A minibinder against the addiction module toxin RelE

The binder covers a largely helical surface of RelE, an addiction module toxin from an unclassified Candidatus Omnitrophota bacterium. Phenylalanine and leucine side chains lie among charged residues on this surface, and a proline-containing loop borders it.

Target sequence: MAEYAAYYFQTEGGRAPVEEFINGLDPAAQRKFFFKRSLLEEFGPRLPQPHAKRLEENLYELRFETHAGQIRAFYCFDGKRIILVHAMKKKTQKLPAQEFALAVQRKNTYLAHKG

Starting binder, 77 residues: MARDSPAARRLLRRMREDLKELYLDIKDEYREHPEFYKGRMPKLARIYFLRRYNIRPEEFSEALWEEFDREVERRFR

The predicted pose of the binder on its target:
């Protein structure tokens, strides 16, 4: 049994942006995401580089390669719950400030009123 | 030795088919990071398939889980 469980952040209107992003990927990339999600659920905060990187207090980046490019998924912890707040395809070597700010905003929104 | 039900055997067969896809999806990463994955693939694959099929661990006997683990180890050599 996995120690953690992953959930998608939902907006005020009930959309799940990460789920929408994943549903738009080709089938092989989707399966790889689901495997990486299971990896994250097994290890939680102990998932090491190169799979995951801590960006700031309670905000992490899960990275993985697909034949369509690198995917980055951002998450935070709420106890044993992993909240997937943002996901994107890598377009540059550095994380764009807007993508980082969106992930931080959604983390803070979720934690302020349990998402 | 007790035999598993036909339903459990059918599920294992489907998991074996889907395991082929999983291997193809992650083989490069698996080979790039052998220290991280070696010895862990059976557990990781169990978690993946439990979640994918939305099943409980007790739907397989431990013997059937061990059969699955051997298949994972064979695939991810």
């Amino acid at each position: 049994m996995a120690e953690y469980a992953a959930y998608y952040f939902q907006t005020e209107g009930g959309r799940a942006p990460v789920e929408e992003f994943i549903n738009g990927l080709d089938p092989a990339a989707q399966r790889k995401f689901f495997f990486k999600r299971s990896l994250l659920e097994e290890f939680g905060p102990r998932l090491p580089q190169p799979h995951a990187k801590r960006l700031e207090e309670n905000l992490y980046e899960l990275r993985f390669e697909t034949h369509a490019g690198q995917i980055r998924a951002f998450y935070c912890f709420d106890g044993k719950r992993i909240i997937l707040v943002h996901a994107m395809k890598k377009k540059t070597q550095k994380l764009p400030a807007q993508e980082f700010a969106l992930a931080v905003q959604r983390k803070n929104t979720y934690l302020a009123h349990k998402g | 030795m007790a035999r598993d039900s036909p339903a459990a055997r059918r599920l294992l067969r489907r998991m074996r088919e889907d395991l082929k896809e999983l291997y193809l999806d992650i083989k490069d990463e698996y080979r790039e990071h052998p220290e991280f994955y070696k010895g862990r693939m059976p557990k990781l694959a169990r978690i993946y398939f439990l979640r994918r099929y939305n099943i409980r661990p007790e739907e397989f006997s431990e013997a059937l889980w061990e059969e699955f683990d051997r298949e994972v180890e064979r695939r991810f050599r």

The binder's first helix runs past the target's R31, K32, F35 and K36, a connecting loop meets P48, P50 and H51, and the second helix lies along the stretch from F34 to F43. Each mutant is built on the running best and compared with it, and mutated positions always belong to the binder. All structures and outcomes here are computed, with each verdict resting on how a modelled interface scores and none on an experiment.

The first mutant combines I to F at position 26 with R to K at position 52, and its predicted binding is weaker. I26 rests against the target's K32 and F35, whereas the ring keeps only F35. K52 gives up a marginal contact with the target's R31, and the binder's D25, Y37 and R51 also lose packing. Neither mutation can be blamed separately.

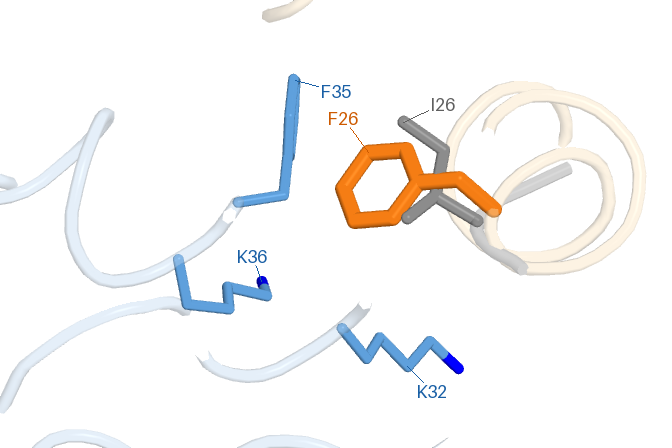
I to F at position 26 near the target's K32, F35 and K36, with the old side chain gray, the new one orange and target residues blue. Dashes in these pictures mark polar contacts in a single prediction; the discussion ignores those that don't recur across predictions.

On its own, I to W at position 26 is predicted to weaken binding. Tryptophan retains the target's K32 and F35 and adds K36, but the binder's R51 loses packing on E41 and its P57 leaves M1. A bulky ring here may nudge the rest of the binder out of place.

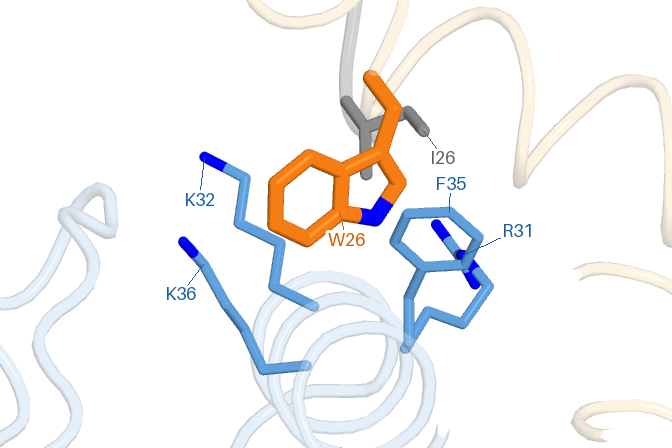
I to W at position 26, with the target's R31, K32, F35 and K36.

E to I at position 21 together with R to G at position 51 leaves predicted affinity about the same. I21 lies against the target's R31, as glutamate did. Glycine gives up a salt bridge to the target's E41 and a hydrogen bond to the backbone of A6, but also removes a positive charge from beside R37. These effects may offset one another.

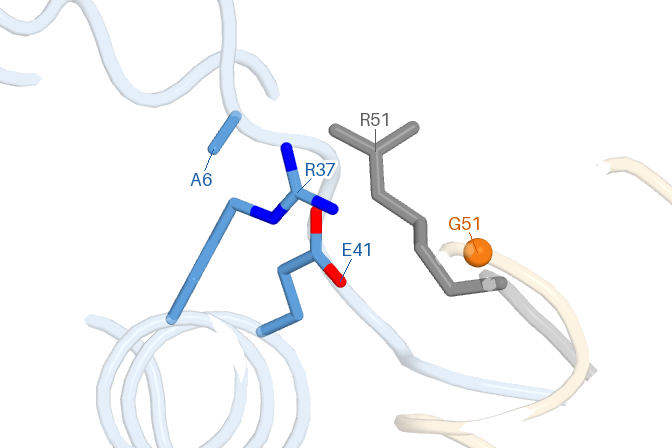
R to G at position 51, with the target's A6, R37 and E41.

E to D at position 29 is predicted to be harmless. Glutamate pairs with the target's K32 and K36, and the shorter aspartate with K36 only, while the binder's E21 gains a salt bridge to R31. Keeping a negative charge here appears to be enough.

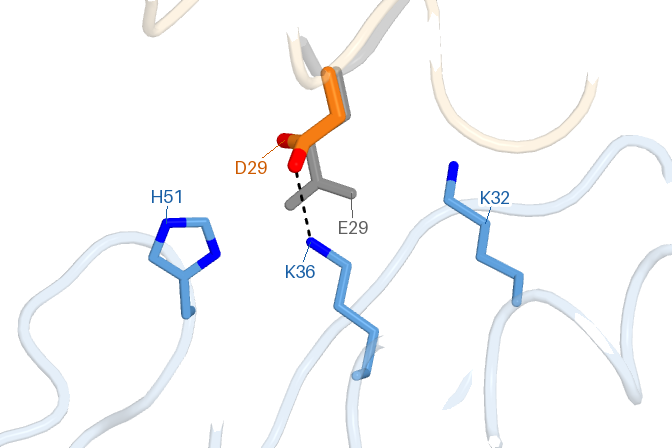
E to D at position 29, with the target's K32, K36 and H51.

A mutant with R to K at position 40 and L to M at position 44 is inferior by the score. K40 loses the hold that arginine had on the target's F43. M44 keeps F35 and L39 but trades E42 for F43. Either mutation could be responsible.

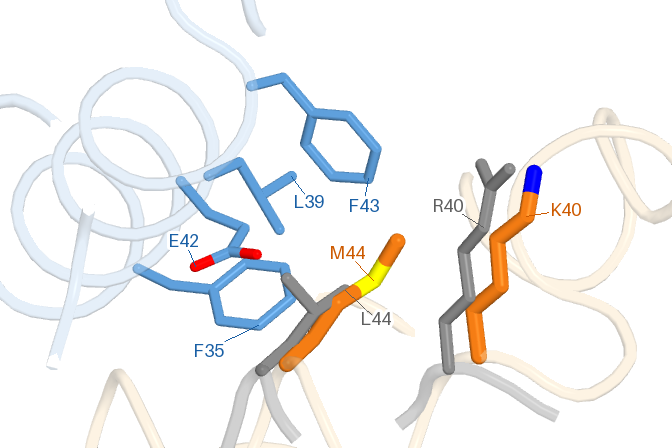
L to M at position 44 and R to K at position 40, with the target's F35, L39, E42 and F43.

Pairing E to Q at position 21 with R to Y at position 40 makes little difference to predicted binding. Glutamine still leans on the target's R31 and tyrosine on F43, so neither contact seems to require a charge.

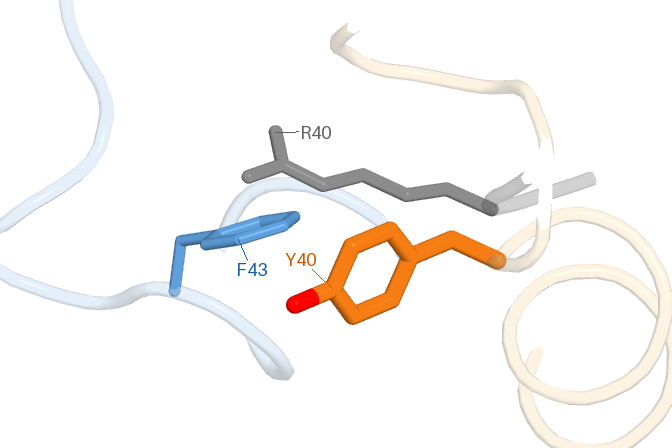
R to Y at position 40, with the target's F43.

E to K at position 29 is predicted to weaken binding greatly, and the model no longer places the binder with confidence. An acid that paired with the target's K32 and K36 has become a base. Repulsion is the likely cause, given that aspartate is tolerated.

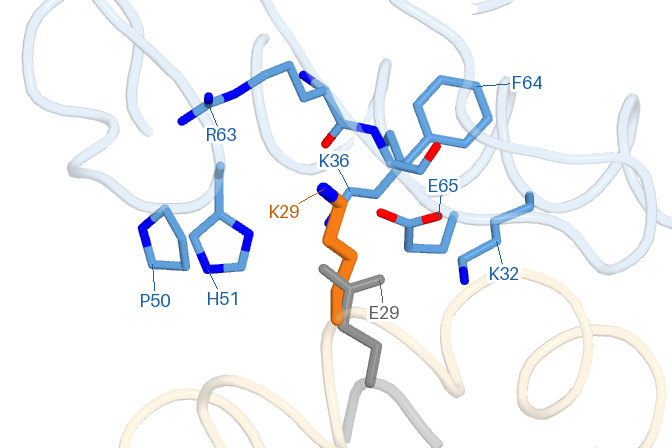
E to K at position 29, laid onto the earlier design's pose, with target residues including K32, K36, P50 and H51.

With Y to K at position 37, predicted affinity is lower. The tyrosine sits against the target's F35 and H51, while lysine finds no lasting partner. The binder's H33 and E35 pick up H51, but its F36 loses P48. The ring probably fills a space that a flexible, charged chain cannot.

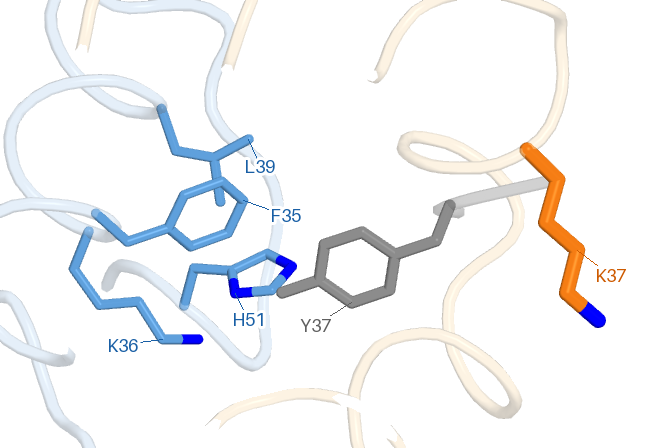
Y to K at position 37, with the target's F35, K36, L39 and H51.

Combining F to Q at position 36 with Y to Q at position 48 gives far weaker predicted binding, with no reliable placement of the binder. F36 had nestled among the target's L39, F43, P48 and H51, and Y48 against F34 and F35. Losing both rings presumably removes much of the hydrophobic contact, though their shares cannot be separated here.

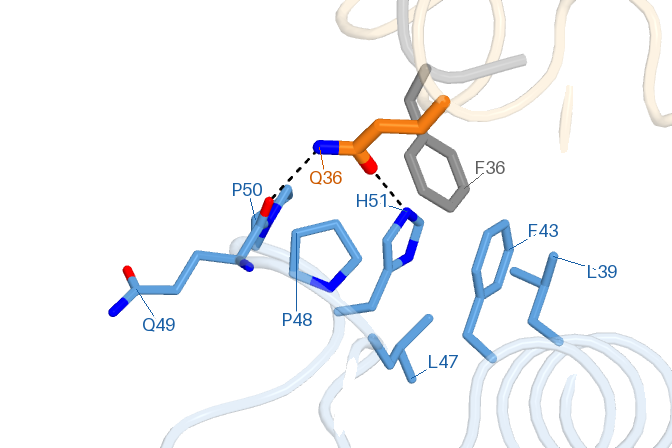
F to Q at position 36, with target residues including L39, F43, L47, P48 and H51.

R to I at position 40 is predicted to strengthen binding, and this mutant becomes the running best. Isoleucine meets the target's F43, as arginine did, and the binder's H33 gains contact with H51. A compact hydrocarbon may suit the phenyl ring better than a long, charged chain does.

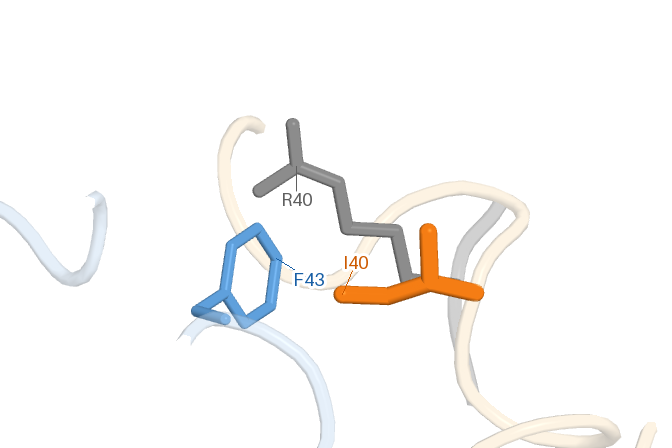
R to I at position 40, with the target's F43.

H to Y at position 33 is predicted to be helpful and is carried forward with I40. Both residues lie against the target's P50 and H51, so the partners alone do not explain the gain. The larger ring may cover the proline more fully.

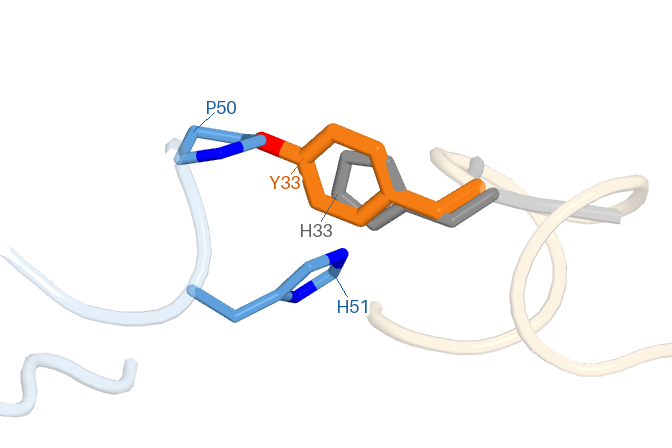
H to Y at position 33, with the target's P50 and H51.

Predicted affinity is far lower after L to D at position 22. Leucine lies on the target's F35, whereas aspartate leaves it for a salt bridge with R31, and the binder's D28 loses its pairing with K32. The new ion pair seems a poor exchange for nonpolar cover of F35.

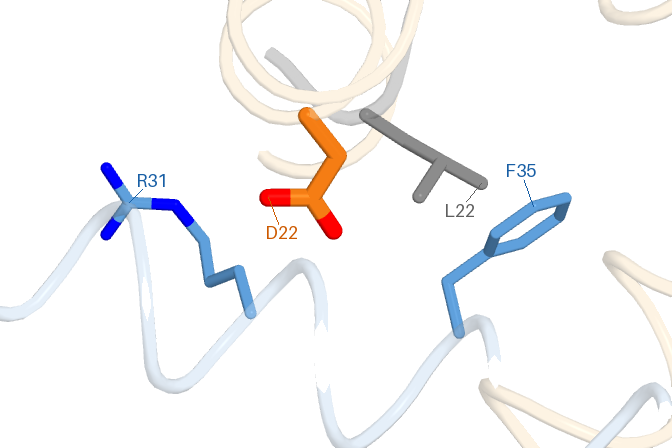
L to D at position 22, with the target's R31 and F35.

R to E at position 10 is about level by the score. Neither side chain makes sustained contact with the target, which probably explains why reversing the charge matters so little.

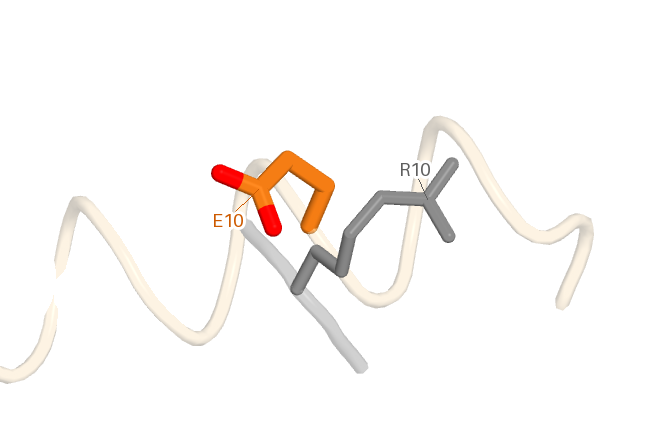
R to E at position 10, with no target residue close enough to be drawn.

For K to R at position 43, predicted binding is essentially unchanged. Arginine loses lysine's packing against the target's E42 but preserves the salt bridge, so either base appears to serve.

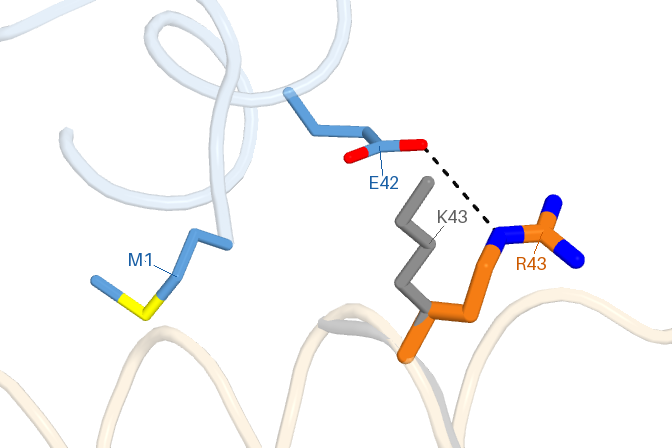
K to R at position 43, with the target's M1 and E42.

Y to L at position 33 combined with L to V at position 44 is predicted to be very harmful. L33 keeps the target's H51 but loses P50. V44 retains leucine's partners and adds S38, yet the binder's F36 comes away from L39 and F43 as its Y37 moves onto F43 and P48. The smaller side chains may unsettle the loop's packing, but neither is tested alone.

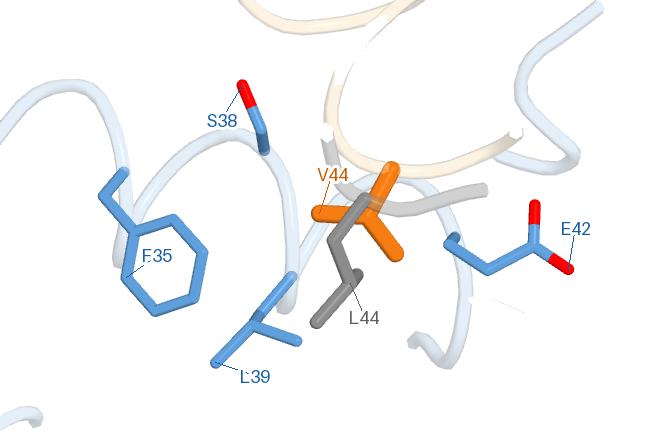
L to V at position 44, with the target's F35, S38, L39 and E42.

The mutant carrying E to I at position 21 and L to I at position 44 is superior by the score and becomes the running best. I21 stays against the target's R31, without the salt bridge glutamate had formed. I44 adds S38 to F35, L39 and E42, and the binder's F36 extends to L47. Valine also reached S38, so that contact alone is an unlikely explanation, and the credit belongs to the pair.

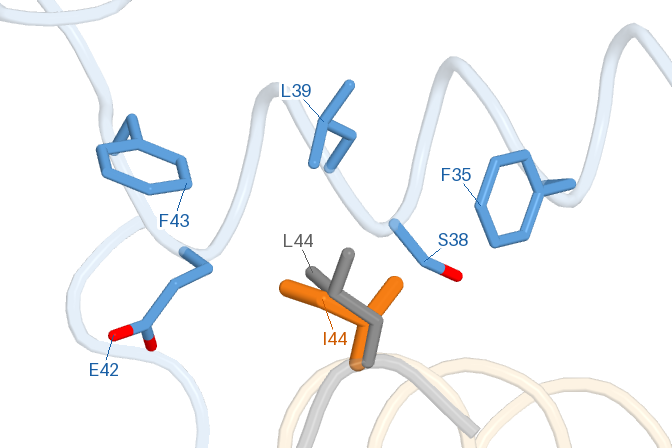
L to I at position 44, with the target's F35, S38, L39, E42 and F43.

F to Q at position 36, now made singly, is predicted to weaken binding, and the binder adopts a different pose. Phenylalanine contacts the target's L39, F43, L47, P48 and H51, of which glutamine keeps only P48. This suggests that the ring helps fix the binder's orientation in a mostly nonpolar pocket.

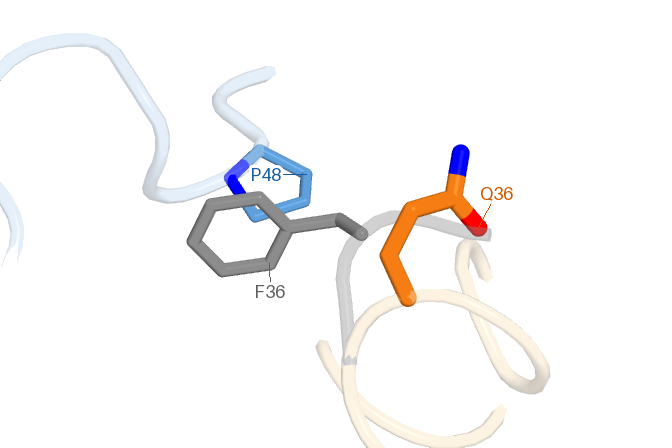
F to Q at position 36, with the old binder laid onto the new pose and the target's P48 drawn.

R to V at position 52 has little effect on predicted affinity. Arginine only grazes the target's R31 and F34. Valine settles against F34, but the binder's I44 loses S38, and the mutation is not kept.

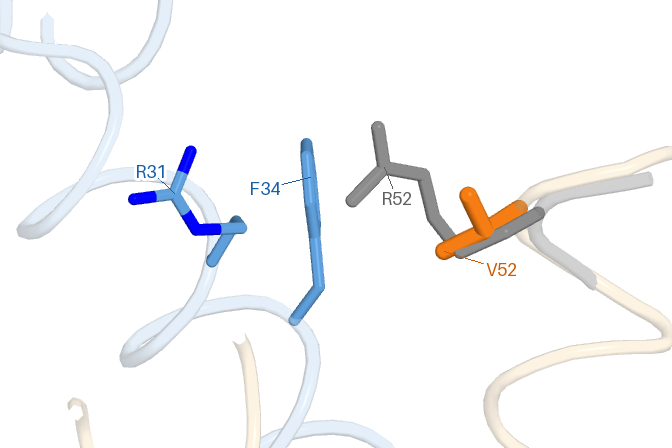
R to V at position 52, with the target's R31 and F34.

The best design overall therefore carries E to I at position 21, H to Y at position 33, R to I at position 40 and L to I at position 44. Its interface is modelled with confidence, and its predicted binding is far stronger than that of the starting binder.

Final binder: MARDSPAARRLLRRMREDLKILYLDIKDEYREYPEFYKGIMPKIARIYFLRRYNIRPEEFSEALWEEFDREVERRFR

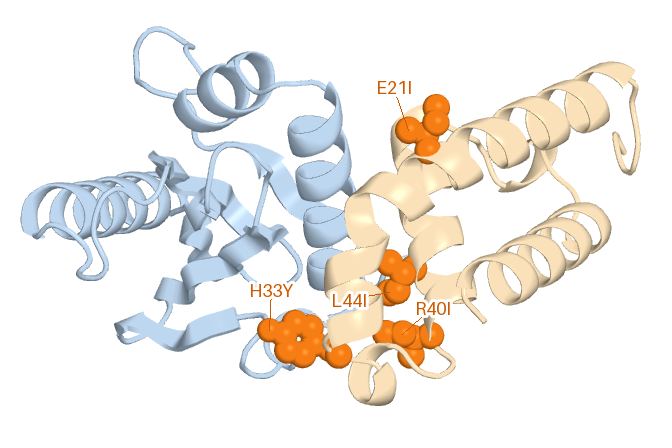
The final complex, with the target pale blue, the binder pale orange and the side chains that differ from the start shown as orange spheres.

The predictions favor a binder that covers the target's exposed hydrophobic residues with well-fitted nonpolar side chains. The binder's L22, I26, Y37, M41, I44 and Y48 surround the target's F35, while its F36 fills the pocket formed by L39, F43, L47, P48 and H51. Aromatic rings are preferred at positions 36 and 37, tyrosine at 33 against the target's P50, and isoleucine at 40 against F43. Isoleucine also does best at 26, and at 44 it is supported only in combination with I21.

Around this core, the predictions favor complementary charge, above all an acid at position 29 facing the target's K36. Either lysine or arginine serves at 43 opposite the target's E42, and positions 10 and 52 accept the changes made there singly. The changes to avoid are a positive charge at 29, a bulky ring at 26, and polar or charged replacements like those tried at 22, 36 and 37, even when they offer a new salt bridge.